Engineer: The target is a DUF721 domain-containing protein from Acidobacteriota, possibly just one domain of it. The site is mostly helical and includes a loop near the N-terminus.

Target sequence: MFSSKELAPGTIMKLIAAQPHSWGKVEASWHLAVGGAMARLSSPIREADGVIYVRAKDGRVAEQLDLHRRVIEGRLRELLGDAGRTFSVI

Starting nanobody: EVQLLESGGGEVQPGGSLRLSCAASGFTISSGLMSWYRQAPGKQREWVSTITLNGGTPYAESVKGRFTISRDNAKNTLYLQMSSLRAEDTAVYYCAKTTFLGGKITPVSLSWGQGTLVTVKP

Folding the sequences together gives this model.
């Protein structure tokens, strides 16, 4: 039986950020940016011109995403660079 | 208490197939963000694929169309079906669980196992 090993949180962001850009990277990055609770209730639909377009399950999720916008967008920028400058709930 | 046990690695010819397994204990895999990573000799560990919490299965571009991530919740096991294998897929493959610490979105950490070696002969 093998035990798991943990890495520092910054290492996780760096590993994903180093990947070539792709839709898969955008999807994975969304989960890392918003955390488990909101990732369960929202999903990215498409990207264009540095905007990640996101569908939220309902209006309360959309409000929570907006409430935490600065933090989420900071993480998206770190993970995706210019392709993830902001998000828009549709 | 999170424990991840990868298996299924081995040697294979180019174009071949392998199925990797990751038996999880100490948590329910359907409640976690489960991923595969790999590390080739002398290279940085790289992301391969994830099962998202809402059921999506994003892939790194280099493996898209050749690898399939899946899970069996009854067996608490994550899988990676690899096909059309190439020499560049040679690496140690790691199963990983993403943990969201405390009530905050950050920091995020990964827990992973010891890995399983996949060698695609030249």

Analyst: All structures and binding effects here are computed predictions, not laboratory measurements. Numbering runs sequentially along each chain, with no antibody scheme.

Engineer: Is the p.Asn54Lys variant a weaker or stronger partner than the start?

Analyst: Weaker, the prediction says. In CDR2, Asn54 hydrogen-bonds to the backbone of target Ser42. The longer lysine may not fit that spacing, but the variant cannot be placed reliably. The start remains the running best.

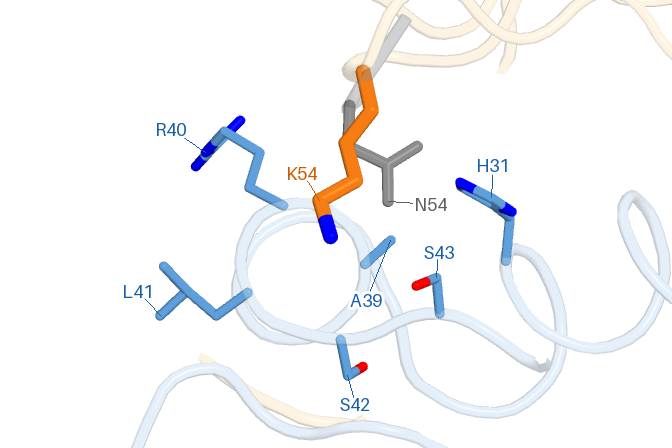
The p.Asn54Lys swap, old side chain gray and new orange, with target residues including Ser42 and Ser43 in blue. Each close-up shows one of several predicted models, with close polar atoms joined by dashes; some don't hold up in repeat predictions, and the text doesn't count them.

Engineer: Following p.Thr52Tyr/p.Leu110Val, how does the binder compare with the running best?

Analyst: It is predicted to bind worse. Thr52 rests against target His31, while Leu110 in CDR3 touches target Ile12 and pairs backbones with Leu7. Tyrosine might crowd and valine fall short, though their positions are uncertain.

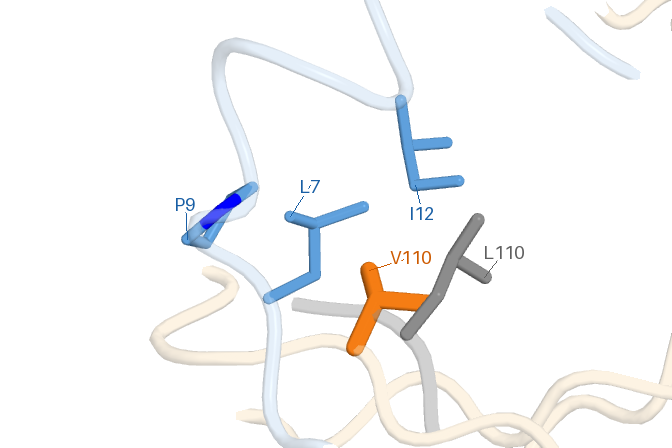
The p.Leu110Val swap with target Leu7, Pro9 and Ile12.

Engineer: Does p.Pro58Ser/p.Pro107Leu bind more tightly?

Analyst: No, modelled binding is weaker. Pro58 in CDR2 lies against target Gly24 and Glu27, and Pro107 in CDR3 against target Pro9. Replacing both rigid rings may loosen the binder, but no dependable complex emerges.

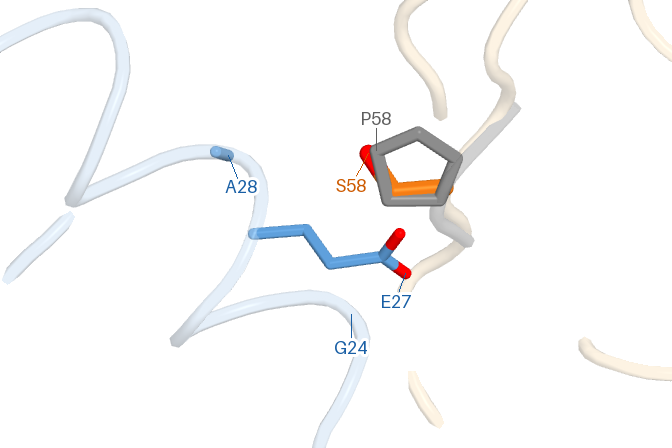
The p.Pro58Ser swap, laid onto the earlier pose, with target Gly24, Glu27 and Ala28.

Engineer: After p.Phe100His, does it bind more or less avidly?

Analyst: Less avidly, by prediction. Phe100 in CDR3 covers target Gly35 and Gly36. Glycines leave a flat surface that probably suits phenylalanine better than the smaller, more polar histidine, whose placement is unresolved.

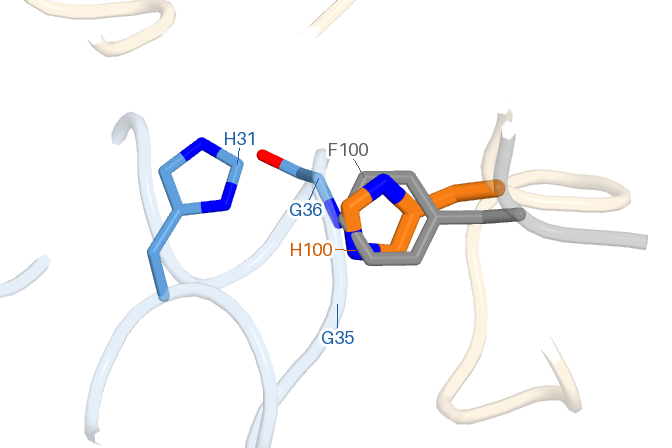
The p.Phe100His swap with target His31, Gly35 and Gly36.

Engineer: How does p.Asn54Lys/p.Pro58Leu alter the interaction?

Analyst: The predicted interaction is greatly enhanced, and this becomes the running best. The binder shifts. Leu58 meets target Gln19, Gly24 and Lys25, while Lys54 lies against target Glu27 and hydrogen-bonds to Ser43 instead of Ser42. Binder Leu33 gains target Ala28 and Leu32, though binder Trp47 loses Ile16 and Gly24. Since lysine alone fares worse, leucine probably makes the difference, perhaps by favoring the new seating, but it is never tried without lysine.

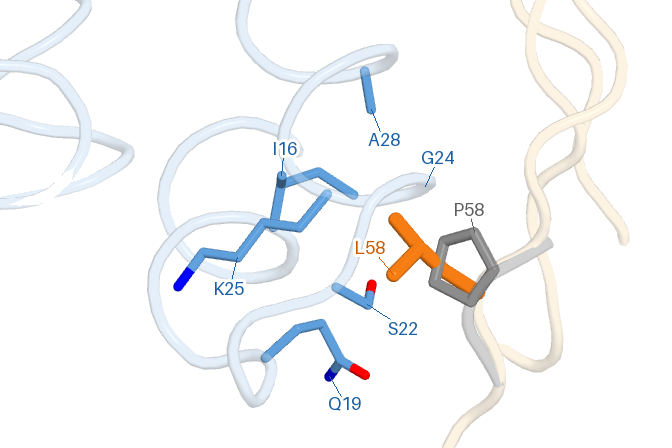
The p.Pro58Leu swap, with the earlier binder laid onto the variant's pose, beside target Gln19, Gly24 and Lys25.

Engineer: Is p.Ser35Thr a weaker or stronger partner?

Analyst: Weaker in the model, so serine stays. Ser35 in CDR1 has no consistent target contact. Threonine grazes target Ile12, while framework Trp112 loses target Ser4 and Lys5. The extra methyl may disturb the binder's own packing.

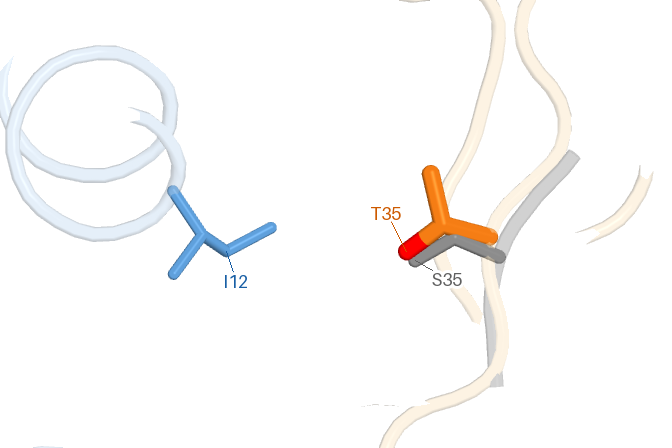
The p.Ser35Thr swap with target Ile12.

Engineer: How does p.Thr52Asn/p.Pro107Arg compare with the running best?

Analyst: It is expected to bind worse and is dropped. Asn52 keeps threonine's hydrogen bond to target Glu27 but loses Ala28. Arg107 gives up proline's contacts with target Ile12 and Leu32. Either loss of nonpolar packing could be responsible.

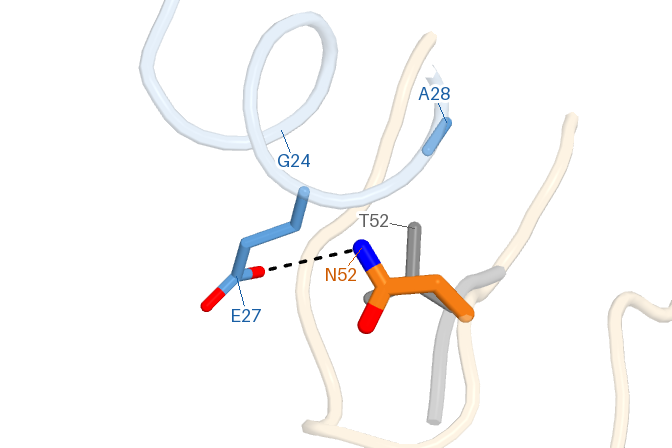
The p.Thr52Asn swap with target Gly24, Glu27 and Ala28.

Engineer: Does p.Lys54Gly/p.Pro107Glu bind more tightly?

Analyst: No, computed binding is essentially unchanged, and the running best stands. Gly54 loses the bond to target Ser43 and only brushes Glu27. Glu107 leaves target Ile12 and Leu32 and skims Pro9. The contacts don't explain why this step costs so little.

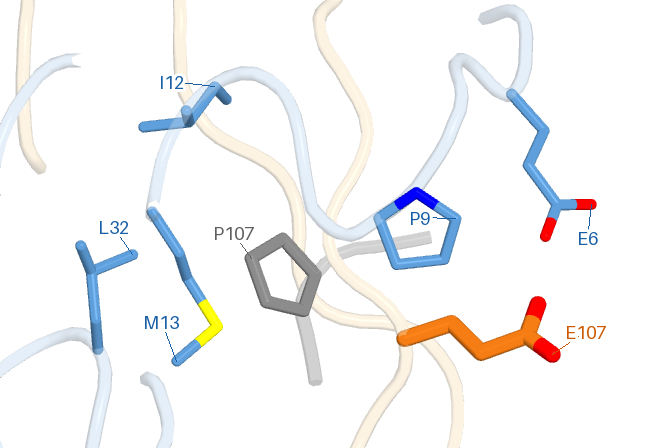
The p.Pro107Glu swap with target Pro9, Ile12 and Leu32.

Engineer: After p.Gly56Ser, is binding more or less avid?

Analyst: More avid, the model suggests, and the swap is kept. Gly56 in CDR2 hydrogen-bonds to target Glu27 through its backbone, whereas serine uses its side chain. A hydroxyl may meet that carboxylate more comfortably, even though binder Leu58 loses touch with target Gln19.

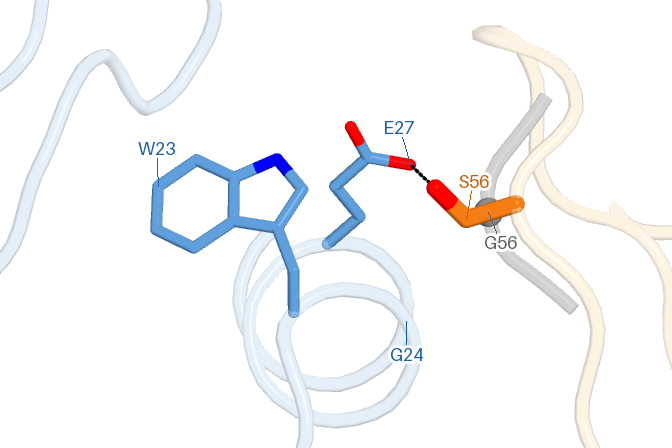
The p.Gly56Ser swap with target Trp23, Gly24 and Glu27.

Engineer: What does p.Leu58Asp do to the interaction?

Analyst: The predicted interaction is sharply diminished, so leucine stays. It sits against target Gly24 and Lys25, whereas the aspartate variant finds no convincing fit. Burying a charge against that helix is probably costly, despite the nearby lysine.

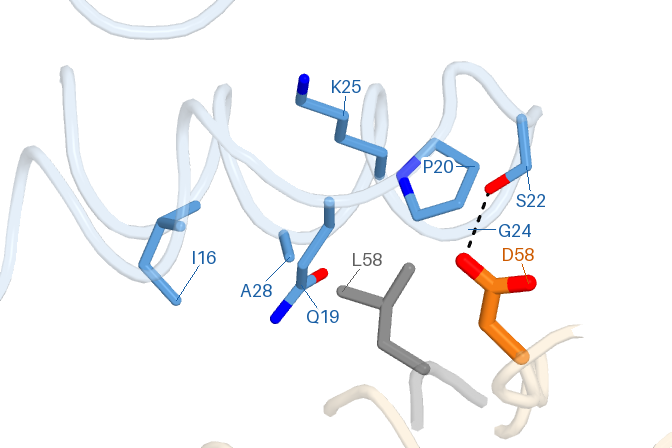
The p.Leu58Asp swap with target Gln19, Gly24 and Lys25.

Engineer: Is p.Ser31Gly/p.Pro107Phe a weaker or stronger partner?

Analyst: Stronger, by prediction, and both swaps carry forward. In CDR1, Ser31 leans on target Arg40, whereas Gly31 forms a backbone hydrogen bond to it, perhaps helped by glycine's flexibility. Pro107 by now has no stable contact, and Phe107 lightly touches target Pro9 and Arg75. Binder Ile105 also gains a backbone bond to that Arg75. The credit cannot be divided between the swaps.

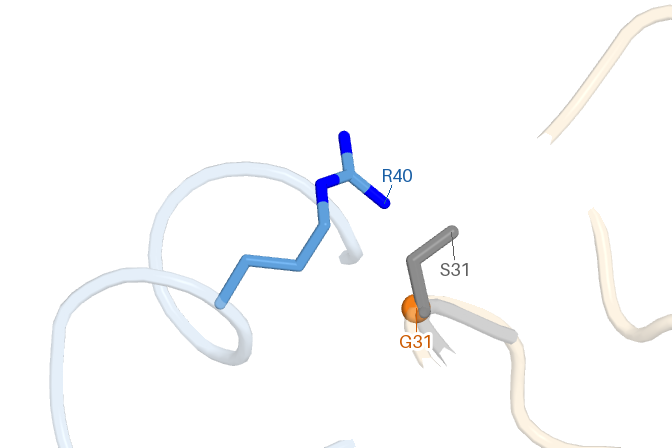
The p.Ser31Gly swap with target Arg40.

Engineer: Following p.Leu53Trp/p.Leu110Ile, how does the binder compare?

Analyst: It is modelled to bind far worse, so both leucines stay. Leu53 in CDR2 nestles among target His31, Ala39 and Arg40, but tryptophan retains only His31. Ile110 trades packing against target Leu7 for glancing contacts with Lys5, Glu6 and Ile12. Binder Ile105 also loses its bond to target Arg75. Side-chain shape seems to matter at one or both positions.

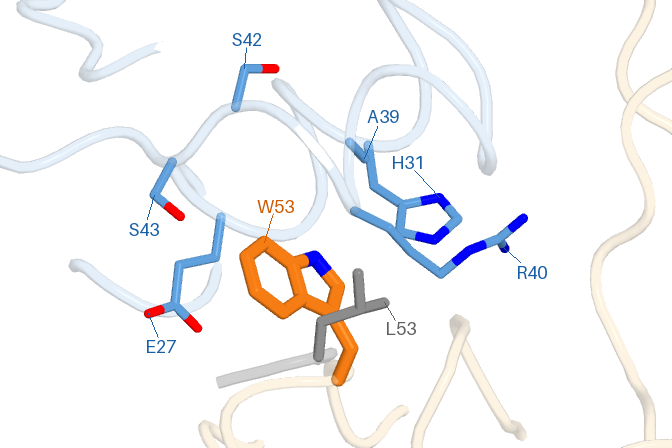
The p.Leu53Trp swap with target His31, Ala39 and Arg40.

Engineer: Does p.Leu58Val bind more tightly than the running best?

Analyst: No, predicted binding is weaker, and it is set aside. Valine keeps target Gly24 and picks up Gln19 but loses Lys25, while framework Tyr37 loses target Leu15. Leucine's longer reach appears to fit better.

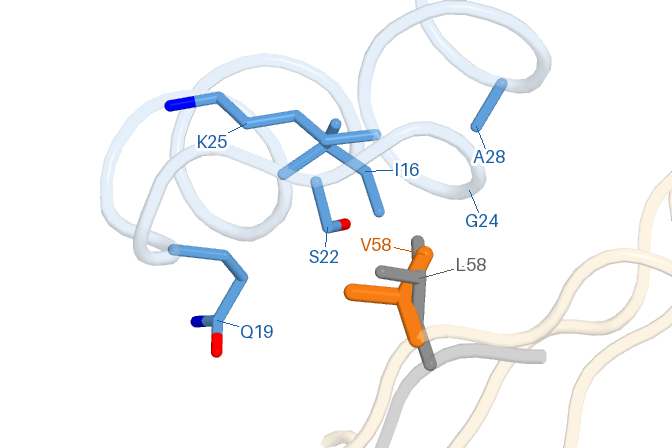
The p.Leu58Val swap with target Gln19, Gly24 and Lys25.

Engineer: After p.Ser109Arg, does it bind more or less avidly?

Analyst: Less avidly in the model, so serine remains. Ser109 in CDR3 makes no lasting contact, and arginine just reaches target Ser4. Binder Val2 gains target Phe2, but binder Leu33 loses target Ala28. These small changes offer no clear cause.

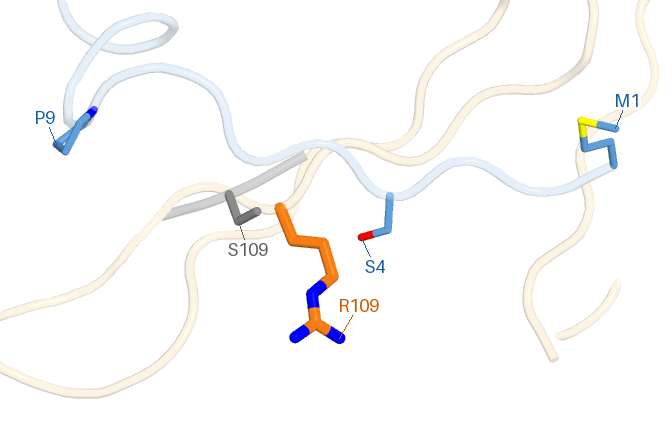
The p.Ser109Arg swap with target Met1, Ser4 and Pro9.

Engineer: How does p.Ser56Thr/p.Tyr59Asp alter the interaction?

Analyst: The computed interaction is about the same, and neither swap is adopted. Thr56 preserves the hydrogen bond to target Glu27 and adds contact with Trp23 and Gly24. Position 59 in CDR2 only skims target Gln19 either way. Keeping the hydroxyl at 56 may be why little changes.

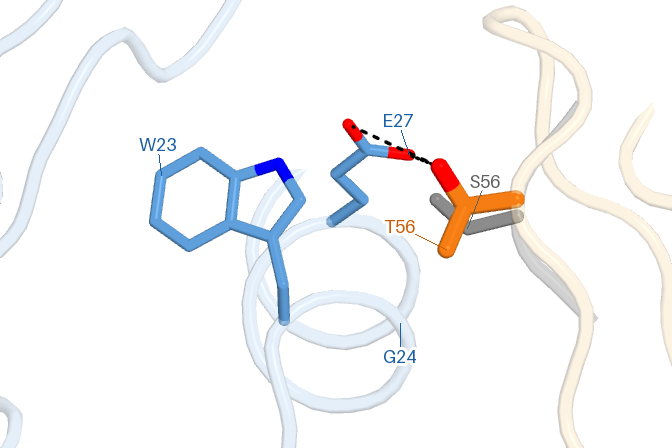
The p.Ser56Thr swap with target Trp23, Gly24 and Glu27.

Engineer: Is p.Thr52Arg/p.Phe100Lys a weaker or stronger partner?

Analyst: Far weaker, the prediction says, and it is discarded. Thr52 hydrogen-bonds to target Glu27 and touches Ala28, while Phe100 spans target His31, Leu32, Gly35 and Gly36. Long, charged side chains plausibly disrupt these close fits, but there is no reliable placement to show which matters more.

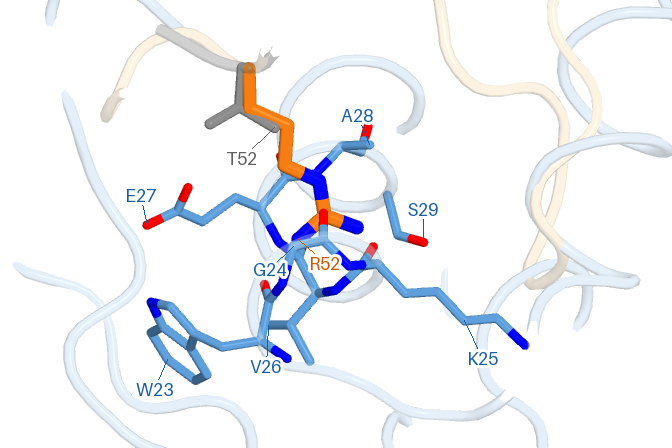
The p.Thr52Arg swap, laid onto the earlier pose, with target Gly24, Glu27 and Ala28.

Engineer: Which design ranks best overall?

Analyst: The one carrying p.Ser31Gly/p.Asn54Lys/p.Gly56Ser/p.Pro58Leu/p.Pro107Phe. It is predicted to bind far better than the start, with a confidently modelled interface.

Its sequence: EVQLLESGGGEVQPGGSLRLSCAASGFTISGGLMSWYRQAPGKQREWVSTITLKGSTLYAESVKGRFTISRDNAKNTLYLQMSSLRAEDTAVYYCAKTTFLGGKITFVSLSWGQGTLVTVKP

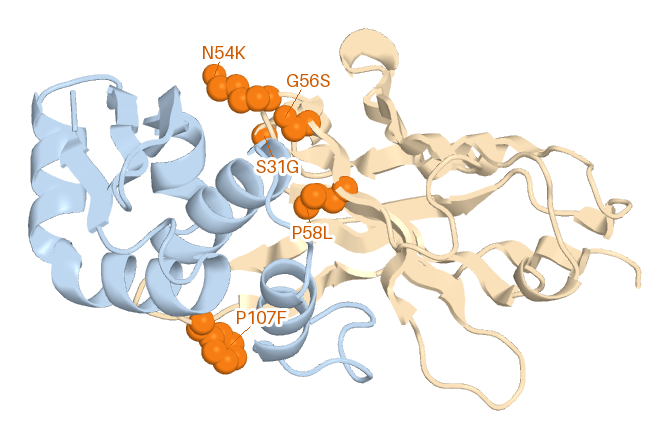
The whole final complex, target pale blue and binder pale orange, with side chains that differ from the start as orange spheres.

Engineer: What does this target want from a binder?

Analyst: The predictions favor well-fitted nonpolar side chains along its helices: binder Leu58 against target Gly24 and Lys25, Leu53 among target His31, Ala39 and Arg40, and Phe100 over target Gly35 and Gly36. They also favor small hydroxyl residues at binder positions 52 and 56 for target Glu27, and backbone hydrogen bonds from Gly31 to target Arg40 and from Ile105 and Thr106 to target Arg75. Binder Leu33 adds helix packing, Tyr37 and Trp47 cover target Leu15, and Leu110 and Trp112 cover target Leu7. Binder positions 54 and 107 seem to depend on context.

The predictions disfavor aspartate or valine at binder position 58, histidine at 100, threonine at 35 and arginine at 109. Bulky residues at 52 or 53 and beta-branched ones at 110 also look unfavorable, though that evidence comes only from paired swaps.